Mutating a helical minibinder against a PepSY-like domain protein

The starting design was a 67-residue minibinder with two helices, modelled lying against the β-strands of its target, a putative beta-lactamase-inhibitor-like PepSY-like domain-containing protein from Bacteroidota.

Target sequence: MKKTTLIIFGLLTTTGLLAQTKPNKNIPAVVQNAFTKQYPTVKSVKWDKEETDFEASFDLNGLDNSALFDAKGNLLETETEIKELPKEILAYIKAKYPNQKITESAKITNAKGQVSYEAEIKGKDLIFDSKGAFLKEIKK

Starting binder: SEERRKELNAQIRRLKRRFLRRLRKLLKQLAQAEGSEGEERRIEQQIERLTRDYRRSRARLVRLKAQ

Predicted starting complex, target first:
Amino acid sequence: MKKTTLIIFGLLTTTGLLAQTKPNKNIPAVVQNAFTKQYPTVKSVKWDKEETDFEASFDLNGLDNSALFDAKGNLLETETEIKELPKEILAYIKAKYPNQKITESAKITNAKGQVSYEAEIKGKDLIFDSKGAFLKEIKK
Amino acid sequence: SEERRKELNAQIRRLKRRFLRRLRKLLKQLAQAEGSEGEERRIEQQIERLTRDYRRSRARLVRLKAQ
Repeated sequence: MKKTTLIIFGLLTTTGLLAQTKPNKNIPAVVQNAFTKQYPTVKSVKWDKEETDFEASFDLNGLDNSALFDAKGNLLETETEIKELPKEILAYIKAKYPNQKITESAKITNAKGQVSYEAEIKGKDLIFDSKGAFLKEIKK
Repeated sequence: SEERRKELNAQIRRLKRRFLRRLRKLLKQLAQAEGSEGEERRIEQQIERLTRDYRRSRARLVRLKAQ
């Protein structure tokens, strides 16, 4: 008698030629392998050390991306450039700074899947939570 | 050159990511220290130092980019 149907989502995608980055001997192999598993189509990555963690900077689909890994290869955080902010955030910025252009926008996702947003205007960075509520203004 | 300018832009973006990551940690600690005046003041001073250091480093990179 069957009790439970286990649905395993196959994350295995082989869609033609997979890109490989050049090995970097200052970065643990487990971290580089985790990056390749997470971003199989990325050809070029720049690595930087962040305290005890490792940050990958790369282009994906024409947009700036970063991914932060711990030394065991666990993904801690991603940041993705986005072309458009959620409309609540855009409305907030237009109301408070009506004559300012948004020059950068990013979505940040932590290890628990919690999202925040960052928007850049002249002289300031603005931080919002996942619901579009304003959190903090940082003067440059 | 255009390559140099792109590299400096990338360094500025990385500097901002590092700053914001550290700032979020301190803001969480500040919220958890509610009611402890001494601890709140200490964390606020850490945030001010972090922000000042970020602004100085960013300004230097922007000046290099303008050359």

The binder's first helix supplied most of the interface. Its arginines and K16 paired with acidic target residues, while F19, L20 and L23 rested against target I127 or I138. The second helix reached target K139 and K140. All structures and outcomes here were computed rather than measured, with each effect judged by comparing predicted interfaces. Each trial mutated the best design so far, called the parent sequence.

1. R13H/K16M replaced two basic residues: R13 had formed a salt bridge with target D64, and K16 with target E104, E118, E120 and D125. The change was predicted to decrease affinity. The variant could not be placed reliably, perhaps because both sources of charge pairing disappeared together.

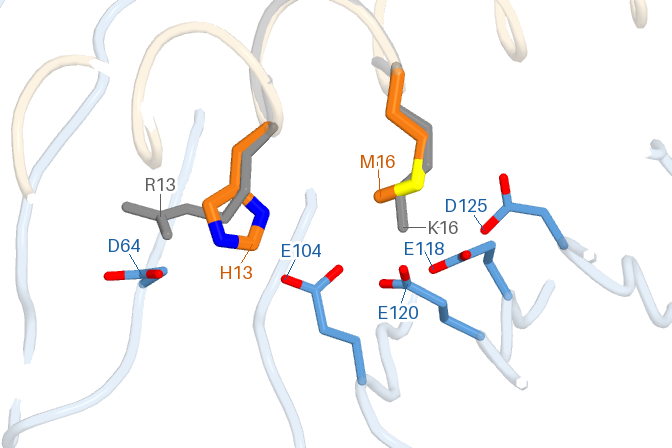
R13H/K16M overlaid on the parent pose near target D64, E104, E118, E120 and D125, with old side chains gray, new ones orange and target residues blue. Throughout, dashed lines are the polar contacts of just the one model drawn; the text goes by what most predictions agree on, which may be fewer bonds.

2. L20F/K28R altered a leucine that lay against target E118 and I127, and a lysine with no stable partner. The variant was predicted to perform better and became the parent sequence. F20 kept the leucine's contacts and added target D125 and I138, while R28 grazed target N110 and Q114. Binder L23 also reached target I127, though binder R13 lost its salt bridge. The larger ring plausibly covered the isoleucine patch more fully, but neither mutation was tested alone.

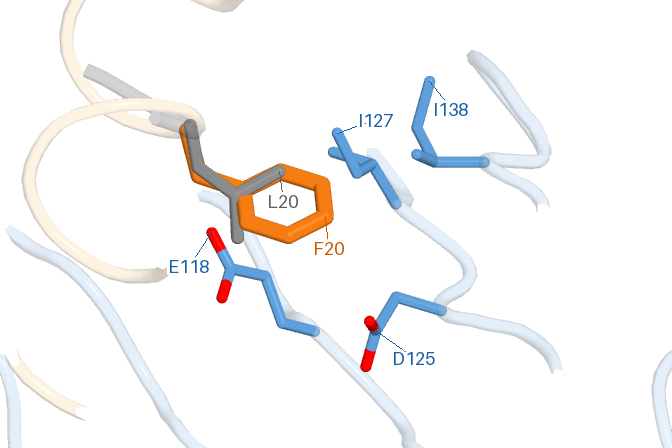
L20F beside target E118, D125, I127 and I138.

3. K16H/Q46E changed a glutamine outside the interface and a lysine that paired with target E104, E120 and D125 but sat near target K140. This binder was a stronger predicted hit, and both mutations were carried forward. H16 hydrogen-bonded to target E118 and rested against D125, while binder E46 found no partner. A compact, mostly neutral histidine may have offered a polar contact without repelling the target's lysine.

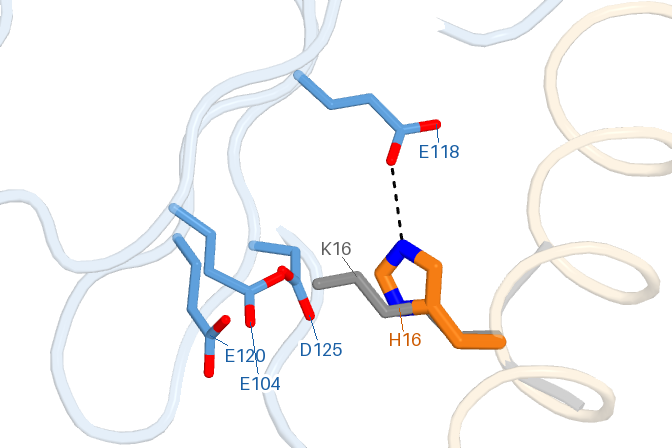
K16H among target E104, E118, E120 and D125.

4. F19I/L27D/Y54H replaced two aromatics touching target I138 and a leucine touching target K136. The change greatly decreased predicted affinity. In a shifted pose, I19 lost contact, D27 only brushed target K136 and I138, and H54 grazed target K140. Thinner nonpolar cover around I138 was a likely cause.

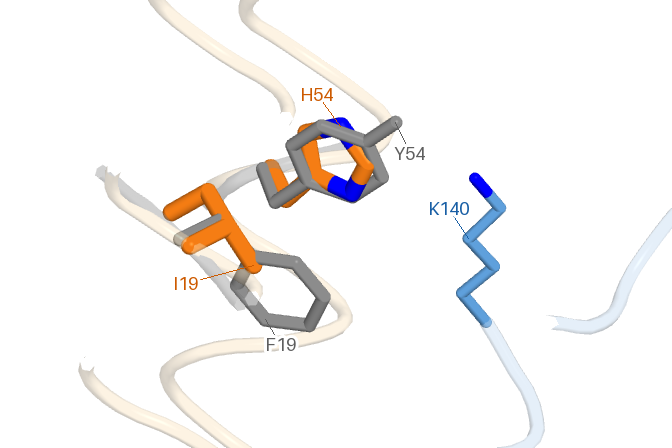
F19I/Y54H near target K140, with the parent overlaid on the variant's pose.

5. R21E/R24L/Y54F involved three interface residues. R21 had paired with target E50, E55 and E77, R24 had paired with target E77 and E118, and Y54 had touched target I138. The variant was predicted to perform far worse than the parent sequence, and no dependable pose emerged. Removing two positive charges and adding a negative one probably spoiled the match to this acidic surface.

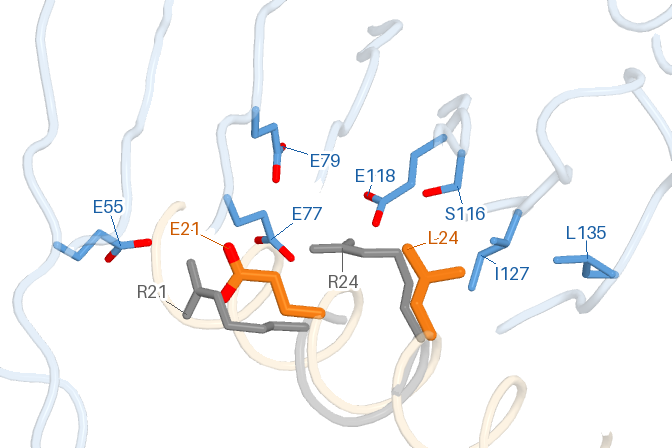
R21E/R24L overlaid on the parent pose near target E55, E77, E79 and E118.

6. R13Y/H16R exchanged an arginine that now only skimmed target D64 and the histidine bonded to target E118. The binder was a far weaker predicted hit. R16 formed salt bridges with target E118 and D125, and Y13 lightly touched target D64, E79 and E104. These contacts did not explain so large a loss.

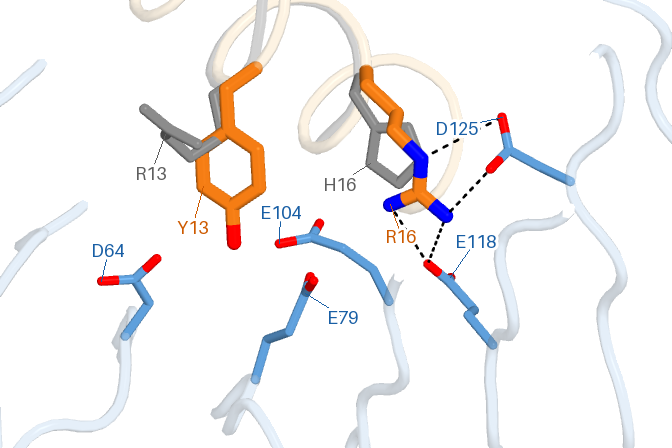
R13Y/H16R with target D64, E79, E104, E118 and D125.

7. L27Y/R28Q replaced the leucine against target K136 and the arginine grazing target N110 and Q114. Computed affinity fell sharply. The pose shifted, Y27 settled on target I138, binder F19 left that residue for target K140, and Q28 had no lasting contact. The bulky tyrosine may have competed for a patch that was already covered, although R28Q could also have contributed.

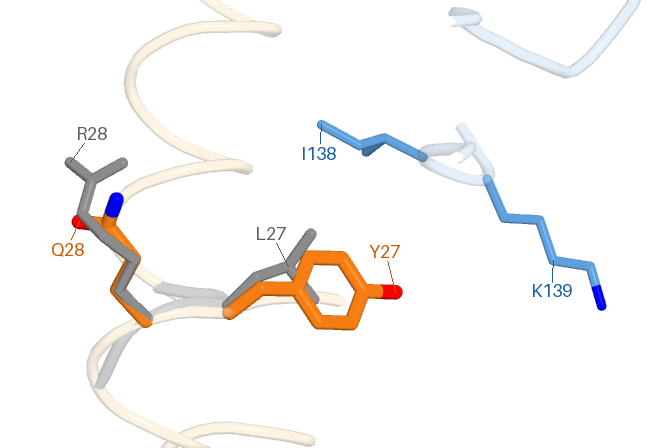
L27Y/R28Q near target I138 and K139, with the parent overlaid on the variant's pose.

8. R13M/R24H changed one arginine in light contact with target D64 and another that bridged target E77 and E118 while lying against I108. The variant performed far worse in the prediction, and its placement was uncertain. As in trial 5, losing the long, positive side chain at position 24 was a plausible cause, though neither trial isolated it.

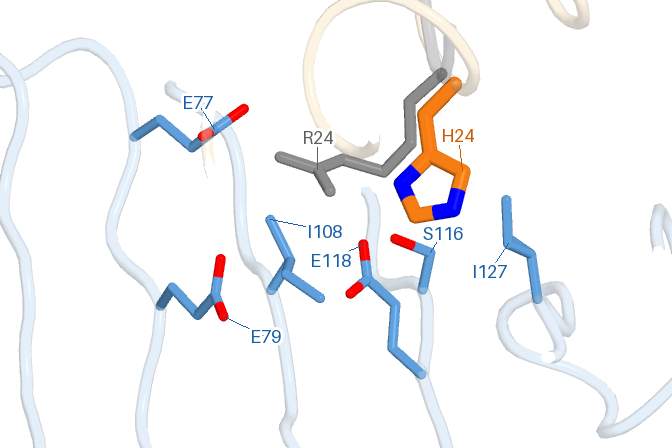
R24H overlaid on the parent pose near target E77, I108 and E118.

9. L23D/L27K put charges in place of L23, which touched target I127 and I138, and L27, which touched target K136. The result was a much weaker predicted hit. The binder adopted a different pose in which neither new residue held a contact. Burying aspartate against isoleucines would be costly, and the new lysine may have been repelled by target K136.

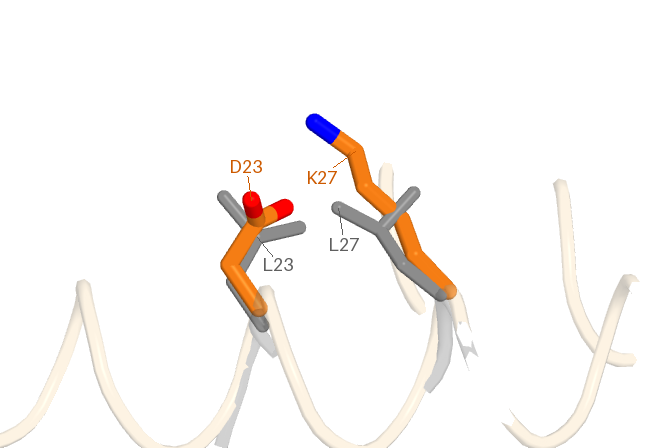
L23D/L27K, with the parent overlaid on the variant's pose.

10. E3A/H16K/R28K changed a glutamate with no stable contact and restored two starting lysines. H16 had bonded to target E118, and R28 had brushed target N110 and Q114. The change decreased predicted affinity. K16 regained salt bridges to target E104, E120 and D125 but again approached target K140, while K28 lay near target K112. Repulsion at either site could have contributed, consistent with trials 2 and 3.

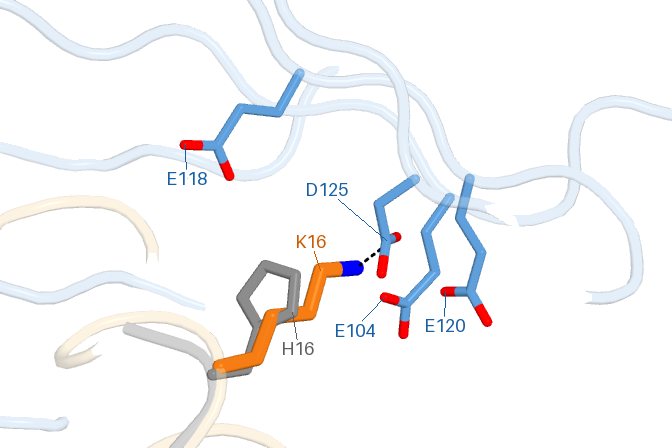
H16K among target E104, E118, E120 and D125.

11. R18Y/F19I altered neighbours that rested against target E50 and I138, respectively. The variant was predicted to perform far worse than the parent sequence and had no reliable pose. F19I had also appeared in trial 4, suggesting that a shorter, branched side chain reached I138 poorly, but losing the arginine beside E50 may have mattered too.

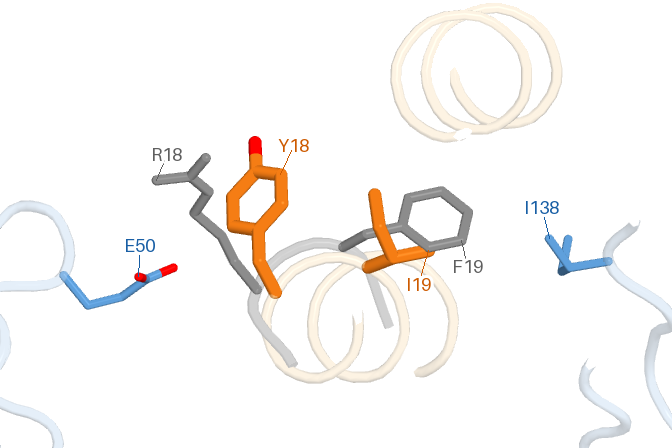
R18Y/F19I overlaid on the parent pose beside target E50 and I138.

12. R14N/L23R replaced the arginine paired with target D48 and the leucine against target I127 and I138. This binder was a far weaker computed hit and could not be positioned with confidence. It probably suffered from the missing salt bridge, from another charge facing the nonpolar patch, or from both.

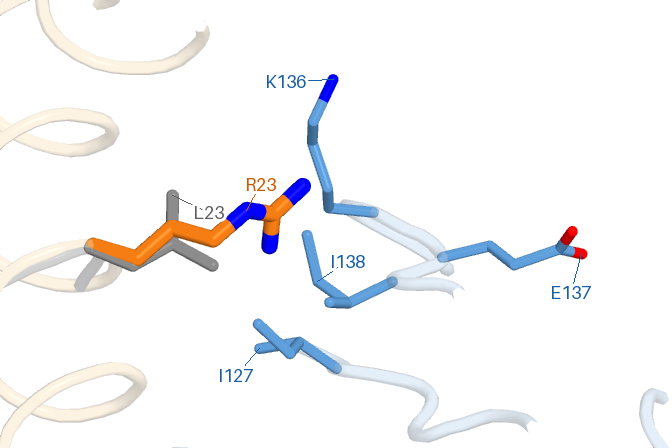
L23R overlaid on the parent pose near target I127, K136, E137 and I138.

13. F20P/R58M exchanged the ring spanning target E118, D125, I127 and I138, and an arginine against target K140. Predicted affinity dropped steeply. The binder sat differently, with P20 just reaching target Q20 and M58 making no stable contact. Proline removed the aromatic surface and, lacking a backbone hydrogen-bond donor, may also have distorted the first helix.

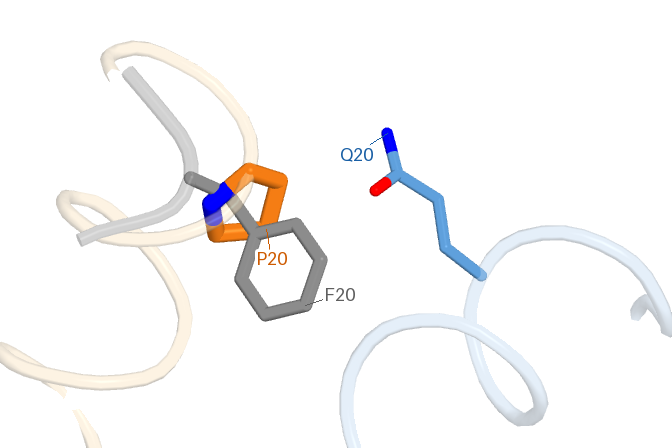
F20P near target Q20, with the parent overlaid on the variant's pose.

14. R14L/F19V/L23P changed the partner of target D48 and two residues covering target I138. The variant was predicted to perform far worse, and no trustworthy pose was found. A lost salt bridge, reduced nonpolar cover and a proline within the helix were all plausible causes.

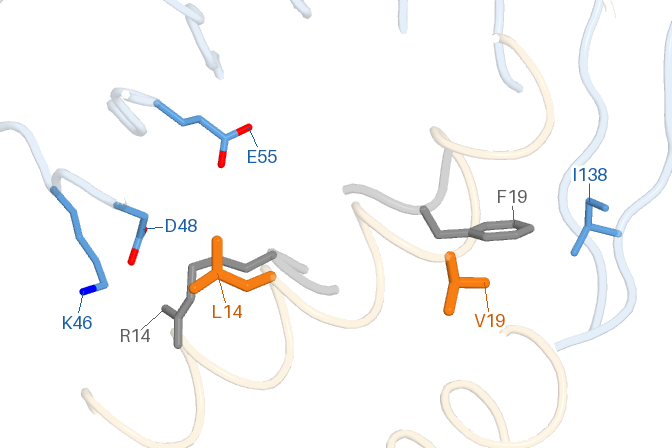
R14L/F19V overlaid on the parent pose near target K46, D48, E55 and I138.

15. R17F/R58W substituted aromatics for two arginines. R17 had paired with target E55, hydrogen-bonded to S57 and touched S66 and E79, while binder R58 had lain against target K140. The binder was a much weaker predicted hit. In a different pose, F17 met target D64, N65, E79, T80 and E81, and W58 had no steady partner. Phenylalanine could not reproduce the polar bonds that probably helped align the helix.

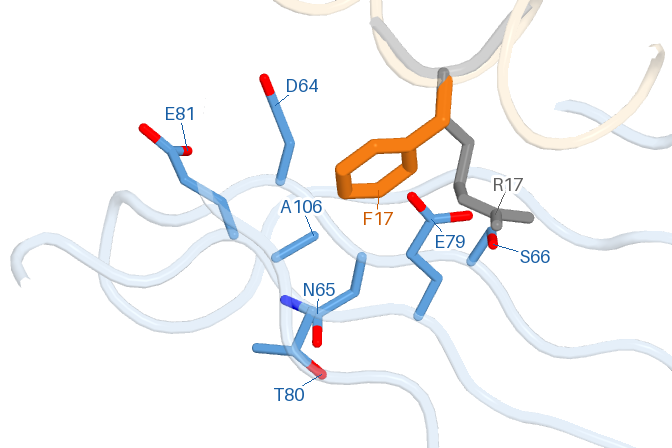
R17F near target D64, N65, E79, T80 and E81, with the parent overlaid on the variant's pose.

16. K25A/R55Q/A59R changed two residues without stable contacts, along with R55, which lay against target K139 and hydrogen-bonded to its backbone. The change increased predicted affinity and was kept. Q55 preserved the backbone bond, while A25 and R59 stayed off the interface. Binder R28 gained a hydrogen bond to target Q114, and binder R24 lost its bridge to target E118. A neutral donor may have suited the target's lysine-rich end better, but the three effects could not be separated.

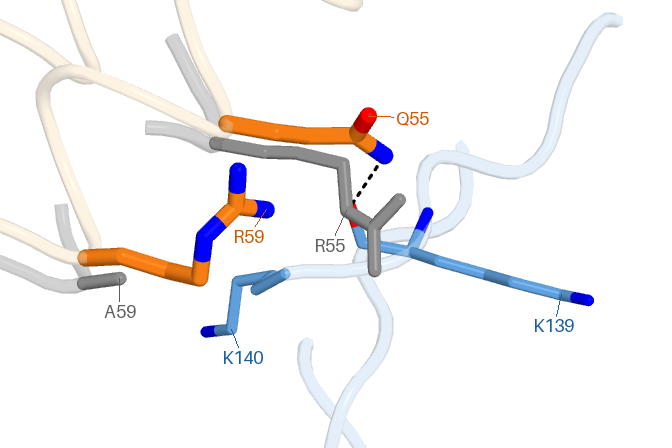
R55Q/A59R near target K139 and K140.

The best design came from trial 16. It carried K16H/L20F/K25A/K28R/Q46E/R55Q/A59R, had a confidently modelled interface and was predicted to perform far better than the starting binder.

Final binder: SEERRKELNAQIRRLHRRFFRRLRALLRQLAQAEGSEGEERRIEQEIERLTRDYQRSRRRLVRLKAQ

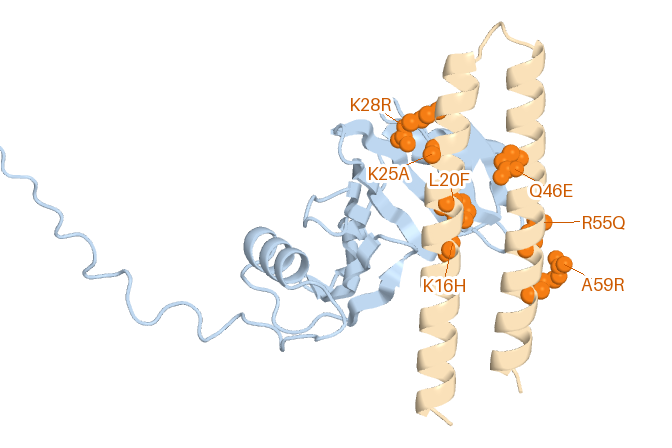
The final complex, with the target pale blue, the binder pale orange and side chains that differ from the start shown as orange spheres.

The predictions favored a first helix that matched two kinds of target surface. Binder arginines at 14, 17, 18, 21 and 24 faced the acidic stretch formed by target D48, E50, E55 and E77. Binder F19, F20 and L23 together covered target I127 and I138, with help from T51 and Y54 on the second helix, and the favored designs all retained L27. Near target K139 and K140, they leaned toward uncharged hydrogen-bonding residues, histidine at binder position 16 and glutamine at 55, while arginine at 28 reached target Q114.

Every trial combined mutations, so these single-position preferences remain inferences. The predictions argued against stripping the central arginines, shrinking the aromatics at 19 and 20, placing charge at 23 or 27, or putting proline in the first helix. They also gave no support to lysine or arginine over histidine at 16, despite the salt bridges those residues formed.